Designing a nanobody against a WYL domain-containing protein from Bacteroidales

Target sequence: MPLRRIVIKCTGEQPQYLRALPLHYSQEETEQHDGWSLFGYYLAPTNEFYRKILAPREFMEIVSPEEVRQEYAAILEKMLGQHR

Starting nanobody, numbered sequentially along the chain: QVQLQESGGGLVQAGGSLKLSCTASGLTLSDIAMGWFRQIARKKREFVASIVGARGLTNYLDSVKGRFIISRDDAKNTLYLQMNSLKPEDTAVYYCAADDPDKPPGGYGGYYYWGQGTQVTVSS

The structures and binding changes described here all come from computational prediction, not from measurement.

1. Pro104Arg, in the nanobody's CDR3 loop, is predicted to diminish binding sharply. In the starting design, the proline rests against target Tyr42 and its backbone hydrogen-bonds to target Arg5. With arginine, no reliable complex emerges. The loop may need proline's rigidity, and a positive charge near Arg5 could add to the damage.

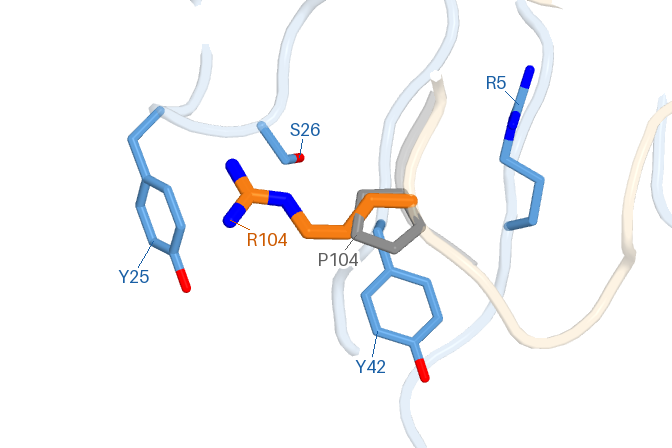
Pro104Arg near target Arg5, Tyr25, Ser26 and Tyr42, with the old side chain in gray, the new one in orange and target residues in blue. Dashes in these pictures mark polar contacts in a single prediction; the text counts only contacts that most of the models share.

2. Arg55His, in CDR2, is expected to give a weaker binder. Arginine forms a salt bridge with target Glu66, although it also lies near the like-charged Arg69. Histidine hydrogen-bonds to Arg69 but gives up Glu66, apparently a poor exchange.

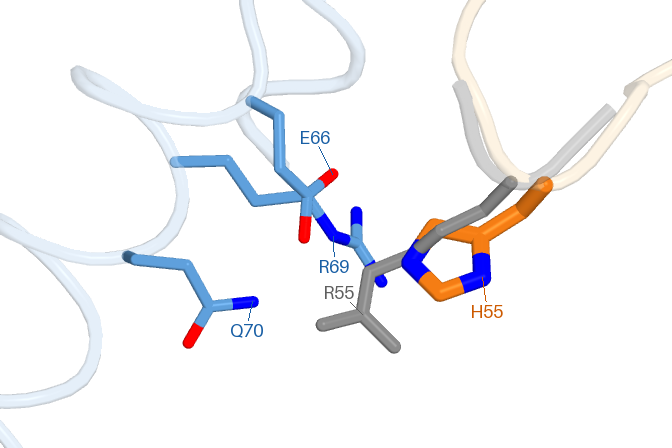
Arg55His beside target Glu66, Arg69 and Gln70.

3. With Ser50Arg/Ala54Arg/Asp100Asn, the modelled interface deteriorates severely. In CDR2, Ser50 had hydrogen-bonded to target Glu31 and Ala54 had rested on target Glu66, while Asp100 in CDR3 only grazed target Arg5. The variant has no dependable binding geometry. Arginines might complement the glutamates in charge yet be too large, but the three substitutions cannot be judged separately here.

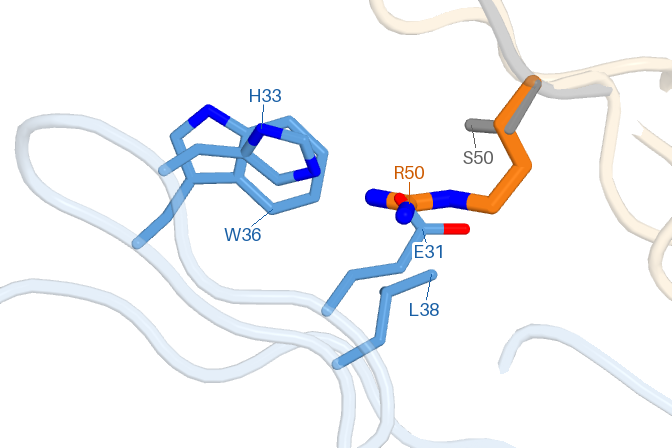
Ser50Arg near target Glu31, His33, Trp36 and Leu38, with the variant superimposed on the earlier design's pose.

4. Asp100Gly alone is predicted to be highly damaging, and the nanobody can no longer be placed with confidence. The aspartate's marginal contact with target Arg5 does not explain so large an effect. Glycine may loosen CDR3, or the negative charge may help hold the loop in shape.

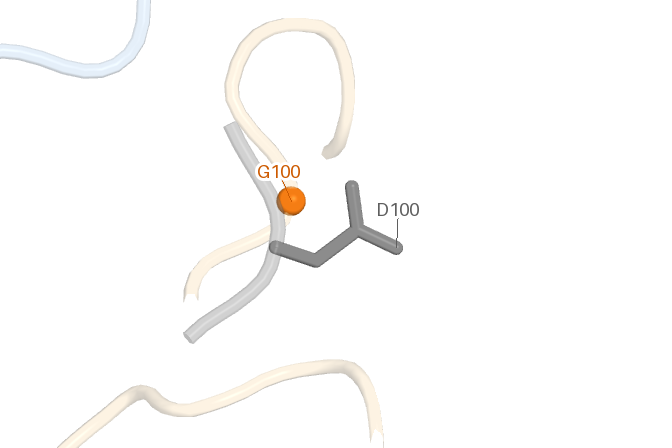
Asp100Gly, with no target residue near enough to be shown.

5. Asp102Asn, also in CDR3, is predicted to boost binding. Both residues hydrogen-bond to target Tyr42 through the backbone, and the variant loses a hydrogen bond from nanobody Tyr111 to target Glu31, so the contacts do not account for the gain. Removing a negative charge while keeping the side chain's shape may suit this site. The variant becomes the best design so far.

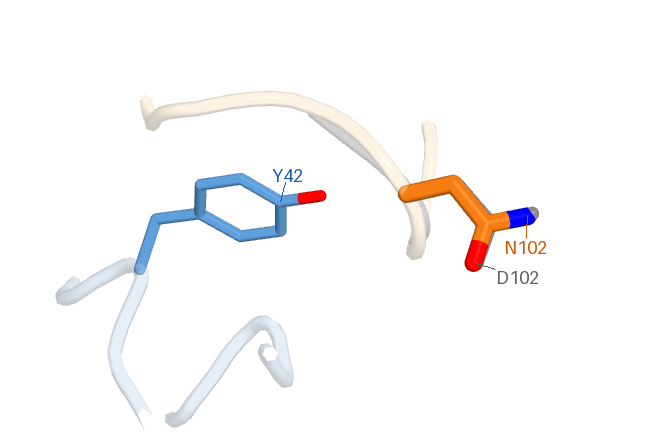
Asp102Asn beside target Tyr42.

6. For Asp100Asn/Lys103Glu/Tyr112Phe, all in CDR3, the predicted effect is strongly negative. In the best design so far, the backbones of Asp100 and Lys103 both hydrogen-bond to target Arg5, which Tyr112 just brushes. The variant yields no convincing complex. Backbone bonds depend on loop shape, which these substitutions may disturb, though none can be singled out.

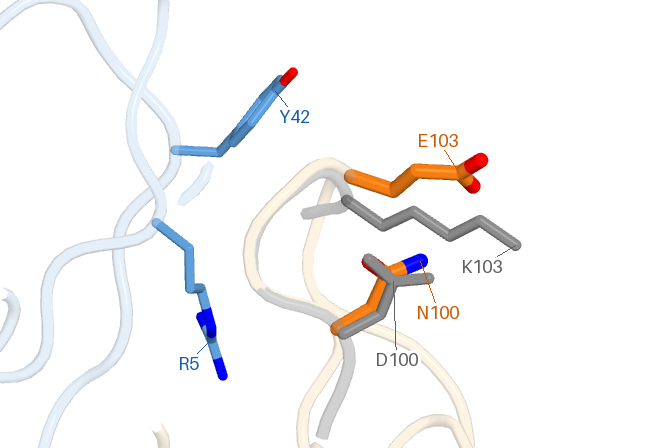
Lys103Glu and Asp100Asn near target Arg5 and Tyr42.

7. Asp99Glu, in CDR3, is predicted to diminish binding. The salt bridge to target Arg5 survives, and framework residue Phe47 gains contact with target Glu31, but the backbone of nanobody Lys103 loses its hydrogen bond to Arg5. The extra methylene group probably shifts the arginine or the loop around it, so length seems to matter as well as charge.

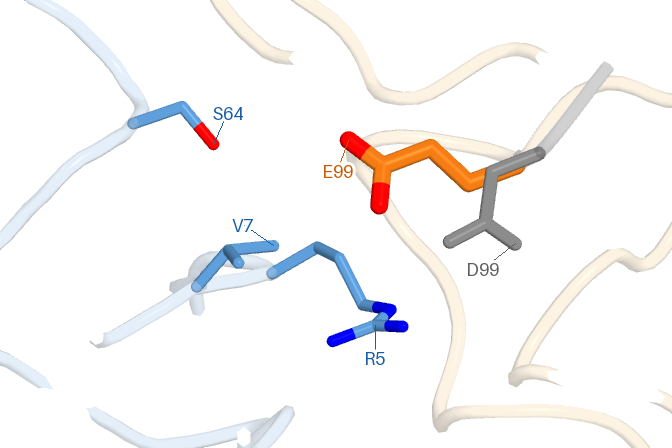
Asp99Glu near target Arg5, Val7 and Ser64.

8. Ser50Ile/Pro101Tyr/Gly107Leu is expected to be a much weaker binder, with no well-defined position on the target. Ser50 had supplied a hydrogen bond to target Glu31, which isoleucine's side chain cannot make. In CDR3, Pro101 had made a backbone-to-backbone hydrogen bond with target Arg5, and Gly107 had skimmed target Glu28, Glu29 and Thr30. All three replacements add bulk, and any of them could be responsible.

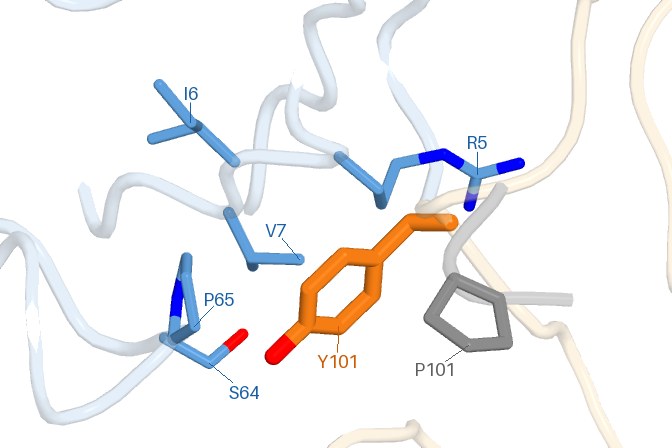
Pro101Tyr near target Arg5, Ile6, Val7, Ser64 and Pro65, with the variant overlaid on the earlier design's pose.

9. Ser50Arg on its own is predicted to be very damaging. Serine's short hydrogen bond to target Glu31 gives way to an unresolved binding arrangement. Although arginine and glutamate attract, there is probably too little room here for a long side chain. This substitution could by itself account for the result of variant 3.

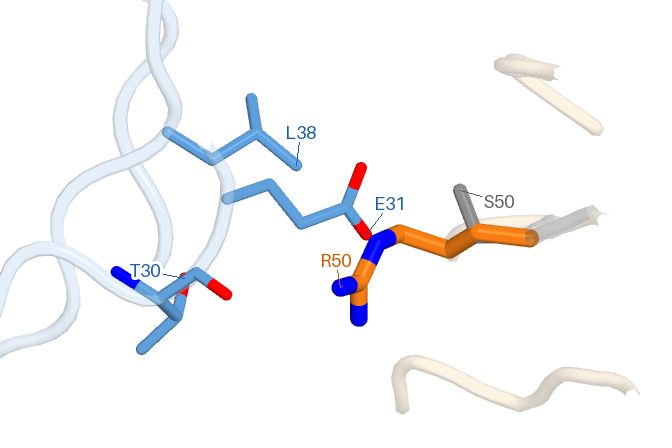
Ser50Arg near target Thr30, Glu31 and Leu38, with the variant placed in the earlier design's pose.

10. With Asn59Gly, in CDR2, the modelled interface improves. Asparagine had hydrogen-bonded to target His33 and lain against both His33 and Trp36, whereas glycine scarcely reaches them. Nanobody Phe47 now contacts target Glu31, and Leu57 contacts target Lys9. Meanwhile, Lys103 loses its backbone bond to target Arg5, and Pro105 draws away from target Glu28 and Gly40. Removing the side chain may let this face of the nanobody settle more comfortably. The substitution joins Asp102Asn in the best design so far.

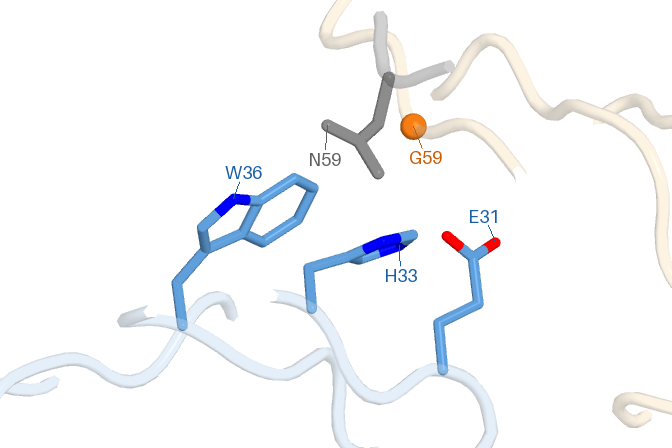
Asn59Gly beside target Glu31, His33 and Trp36.

11. Gly109Asp, in CDR3, is predicted to be tolerated, with little change in binding. Glycine had only grazed target Arg5 and Thr30, while aspartate leans on Thr30 but brings its charge near target Glu28. Elsewhere, nanobody Asp31 loses its packing against target Glu66, and Arg55 switches its salt bridge from Glu66 to target Glu61, approaching the like-charged Lys9. Gains and losses seem to cancel, and the substitution is not kept.

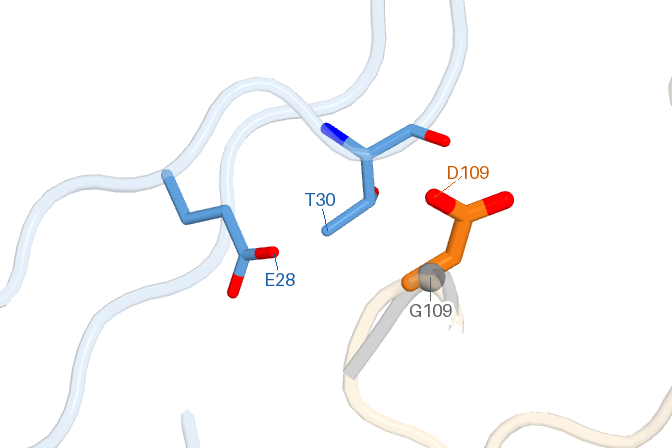
Gly109Asp beside target Glu28 and Thr30.

12. Arg55Val/Gly59Trp/Tyr111Lys is predicted to diminish binding greatly, leaving no trustworthy model of the complex. Valine cannot make Arg55's salt bridge to target Glu66. Tryptophan puts a large ring where glycine lay near target Glu31, His33 and Trp36, and lysine replaces a CDR3 tyrosine that had only slight contact with Glu31. This variant alone cannot apportion the loss.

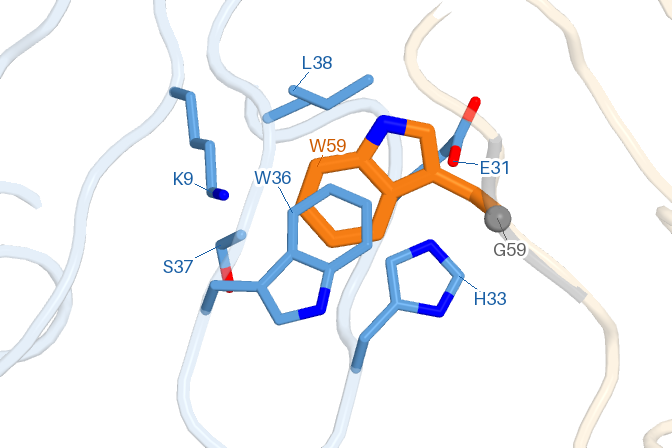
Gly59Trp near target Lys9, Glu31, His33, Trp36, Ser37 and Leu38, with the variant superimposed on the earlier design's pose.

13. For Ser50Lys, the predicted effect is strongly negative. As with arginine, replacing the serine that hydrogen-bonds to target Glu31 leaves the nanobody without a credible placement. Every variant that enlarges position 50 has behaved this way, suggesting that size counts for more here than complementary charge.

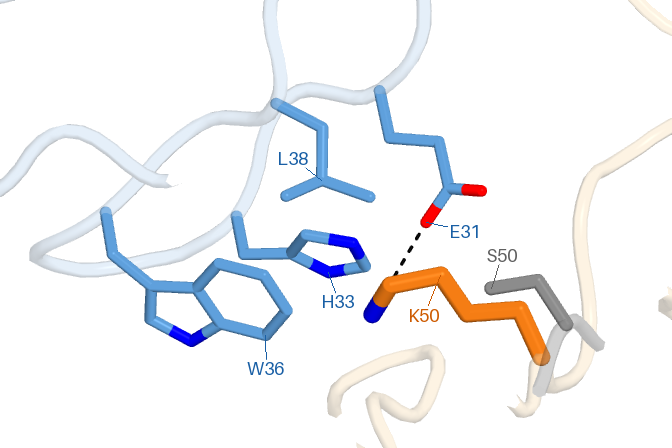
Ser50Lys near target Glu31, His33, Trp36 and Leu38.

14. Asp31Trp, in CDR1, leaves predicted binding about the same. Aspartate had rested on target Pro65 and Glu66 and hydrogen-bonded to the Glu66 backbone, at the price of bringing two negative charges together. Tryptophan only brushes target Ser64. Nanobody Pro101 gains contact with Pro65, while Arg55 leaves target Glu66 and Arg69 to pair with Glu61, near Lys9. This edge of the interface appears able to rearrange at little cost, but the substitution is not adopted.

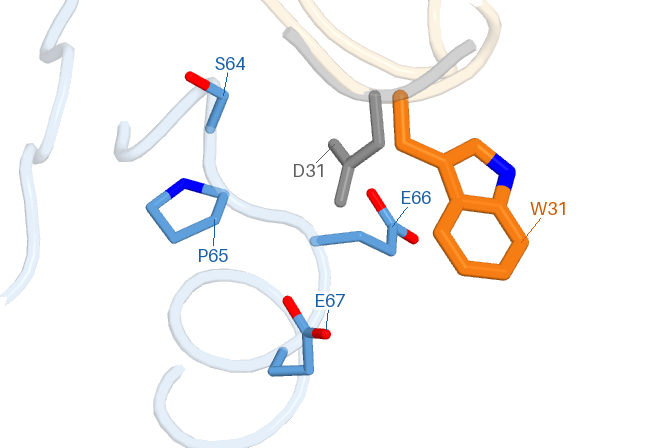
Asp31Trp near target Ser64, Pro65, Glu66 and Glu67.

15. With Gly59Trp alone, the modelled interface deteriorates drastically, and no reliable pose remains. Glycine fits close to target Glu31, His33 and Trp36, where an indole ring probably cannot. Aromatic neighbors do not guarantee room for stacking, and this substitution would suffice to explain variant 12.

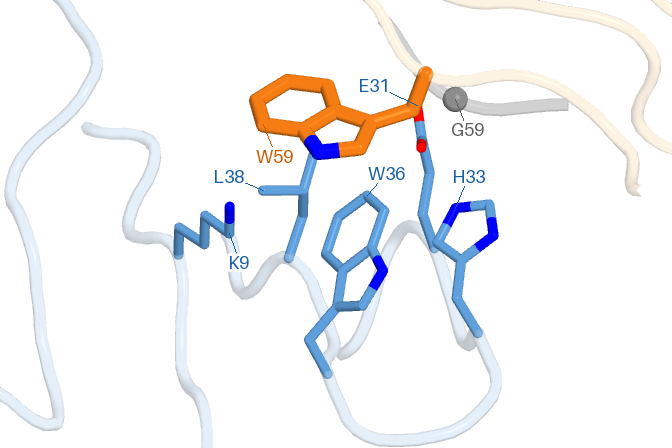
Gly59Trp near target Lys9, Glu31, His33, Trp36 and Leu38.

16. Thr28Pro/Ser30Asn/Met34Ala, in CDR1, is predicted to be advantageous. None of these positions makes a lasting contact with the target, before or after. In CDR3, however, the backbones of Lys103 and Pro104 regain hydrogen bonds to target Arg5, and Pro105 returns to target Glu28. The effect is presumably indirect, perhaps through a change in CDR1 that helps seat CDR3, and it cannot be credited to any one substitution. All three are carried into the best design so far.

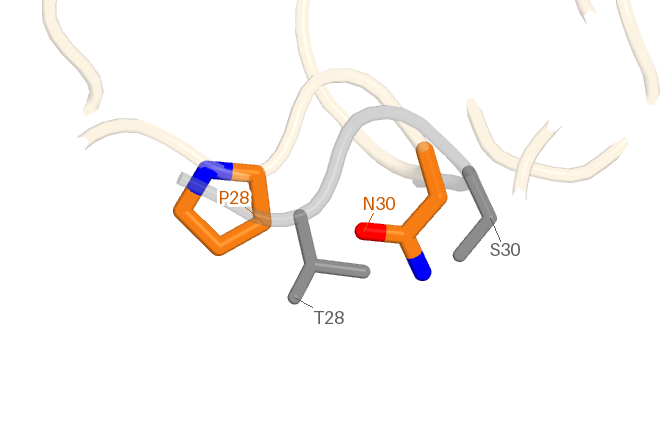
Thr28Pro and Ser30Asn, with no target residue close enough to appear.

17. Ala54Asn, in CDR2, is expected to produce a weaker binder. Both side chains lie against target Glu66, so the contacts offer no clear explanation. The larger, polar asparagine may pay for shedding water without gaining a hydrogen bond in return.

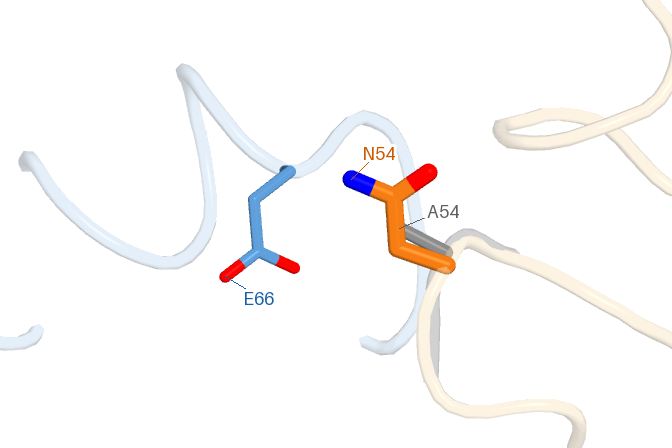
Ala54Asn beside target Glu66.

18. Gly59Asn, which restores the original residue, is predicted to diminish binding markedly. Where glycine made only light contact, asparagine hydrogen-bonds to target Glu31 and presses on Trp36, but nanobody Leu57 loses its contact with target Lys9. Together with variants 10 and 15, this suggests that free space at position 59 is worth more than an added hydrogen bond.

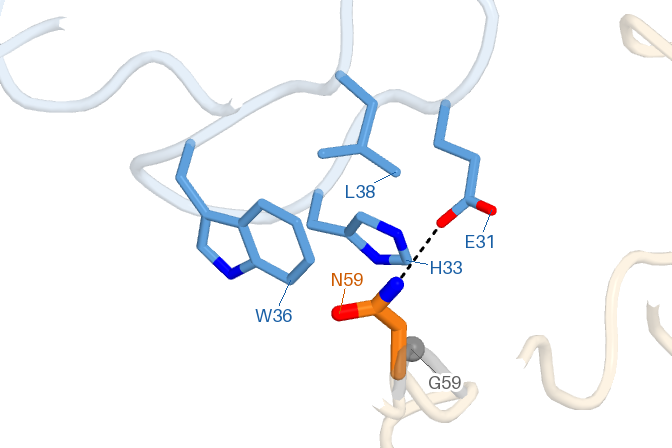
Gly59Asn near target Glu31, His33, Trp36 and Leu38.

19. For Pro104Tyr, the predicted effect is negative. Tyrosine keeps the contact with target Tyr42 and extends to Tyr25 and Ser26, and nanobody Asp99 packs closer to target Arg5. Yet the backbone bonds from positions 103 and 104 to Arg5 disappear, and Pro105 leaves target Glu28 and Gly40. As with arginine in variant 1, removing proline probably disturbs the loop's shape, and the broader contact does not compensate.

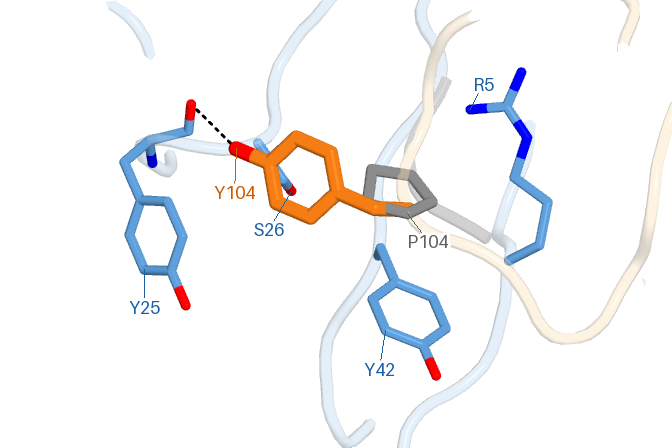
Pro104Tyr near target Arg5, Tyr25, Ser26 and Tyr42.

The best design overall is variant 16, which carries Thr28Pro/Ser30Asn/Met34Ala/Asn59Gly/Asp102Asn. Its interface is modelled with confidence, and it is expected to be a much stronger binder than the starting nanobody.

Final sequence: QVQLQESGGGLVQAGGSLKLSCTASGLPLNDIAAGWFRQIARKKREFVASIVGARGLTGYLDSVKGRFIISRDDAKNTLYLQMNSLKPEDTAVYYCAADDPNKPPGGYGGYYYWGQGTQVTVSS

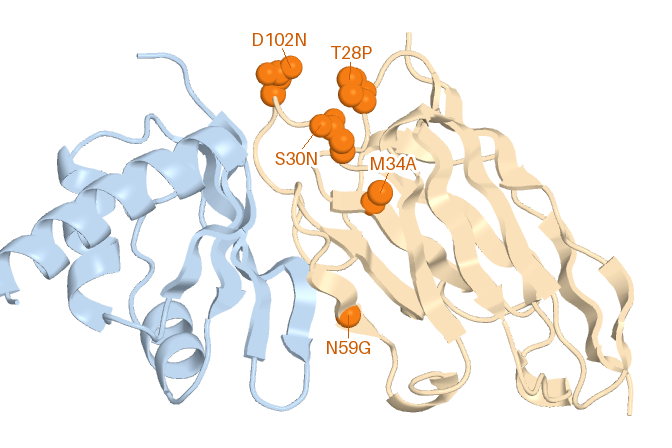
The final complex, with the target in pale blue, the nanobody in pale orange and the side chains that differ from the start as orange spheres.

The predictions favor a binder whose CDR3 wraps closely around target Arg5. Asp99 provides a salt bridge, for which aspartate is preferred to glutamate, and the backbones of Pro101, Lys103 and Pro104 add hydrogen bonds. Pro104 rests on target Tyr42, while Pro105 covers target Arg5, Glu28, Gly40 and Tyr41. Neutral asparagine is preferred to aspartate at position 102, and Asp100 is best retained despite its slight direct contact.

Facing target Glu31, His33 and Trp36, the predictions favor very small residues: serine at position 50 to hydrogen-bond to Glu31, and glycine at 59. The surrounding packing comes from hydrophobic side chains, with Phe47 on target Glu31 and His33, Val52 on target Val7 and Val63, and Leu57 on target Lys9, Trp36 and Val63. Near target Glu66, they favor a small alanine at 54 and an arginine at 55 that can reach a glutamate. Positions 31 and 109 appear more permissive, and CDR1 substitutions away from the target can help indirectly.

The changes to avoid, on these predictions, are added bulk at positions 50 and 59, even with an attractive charge, and substitutions likely to loosen or reshape CDR3, such as glycine at 100 or loss of the proline at 104.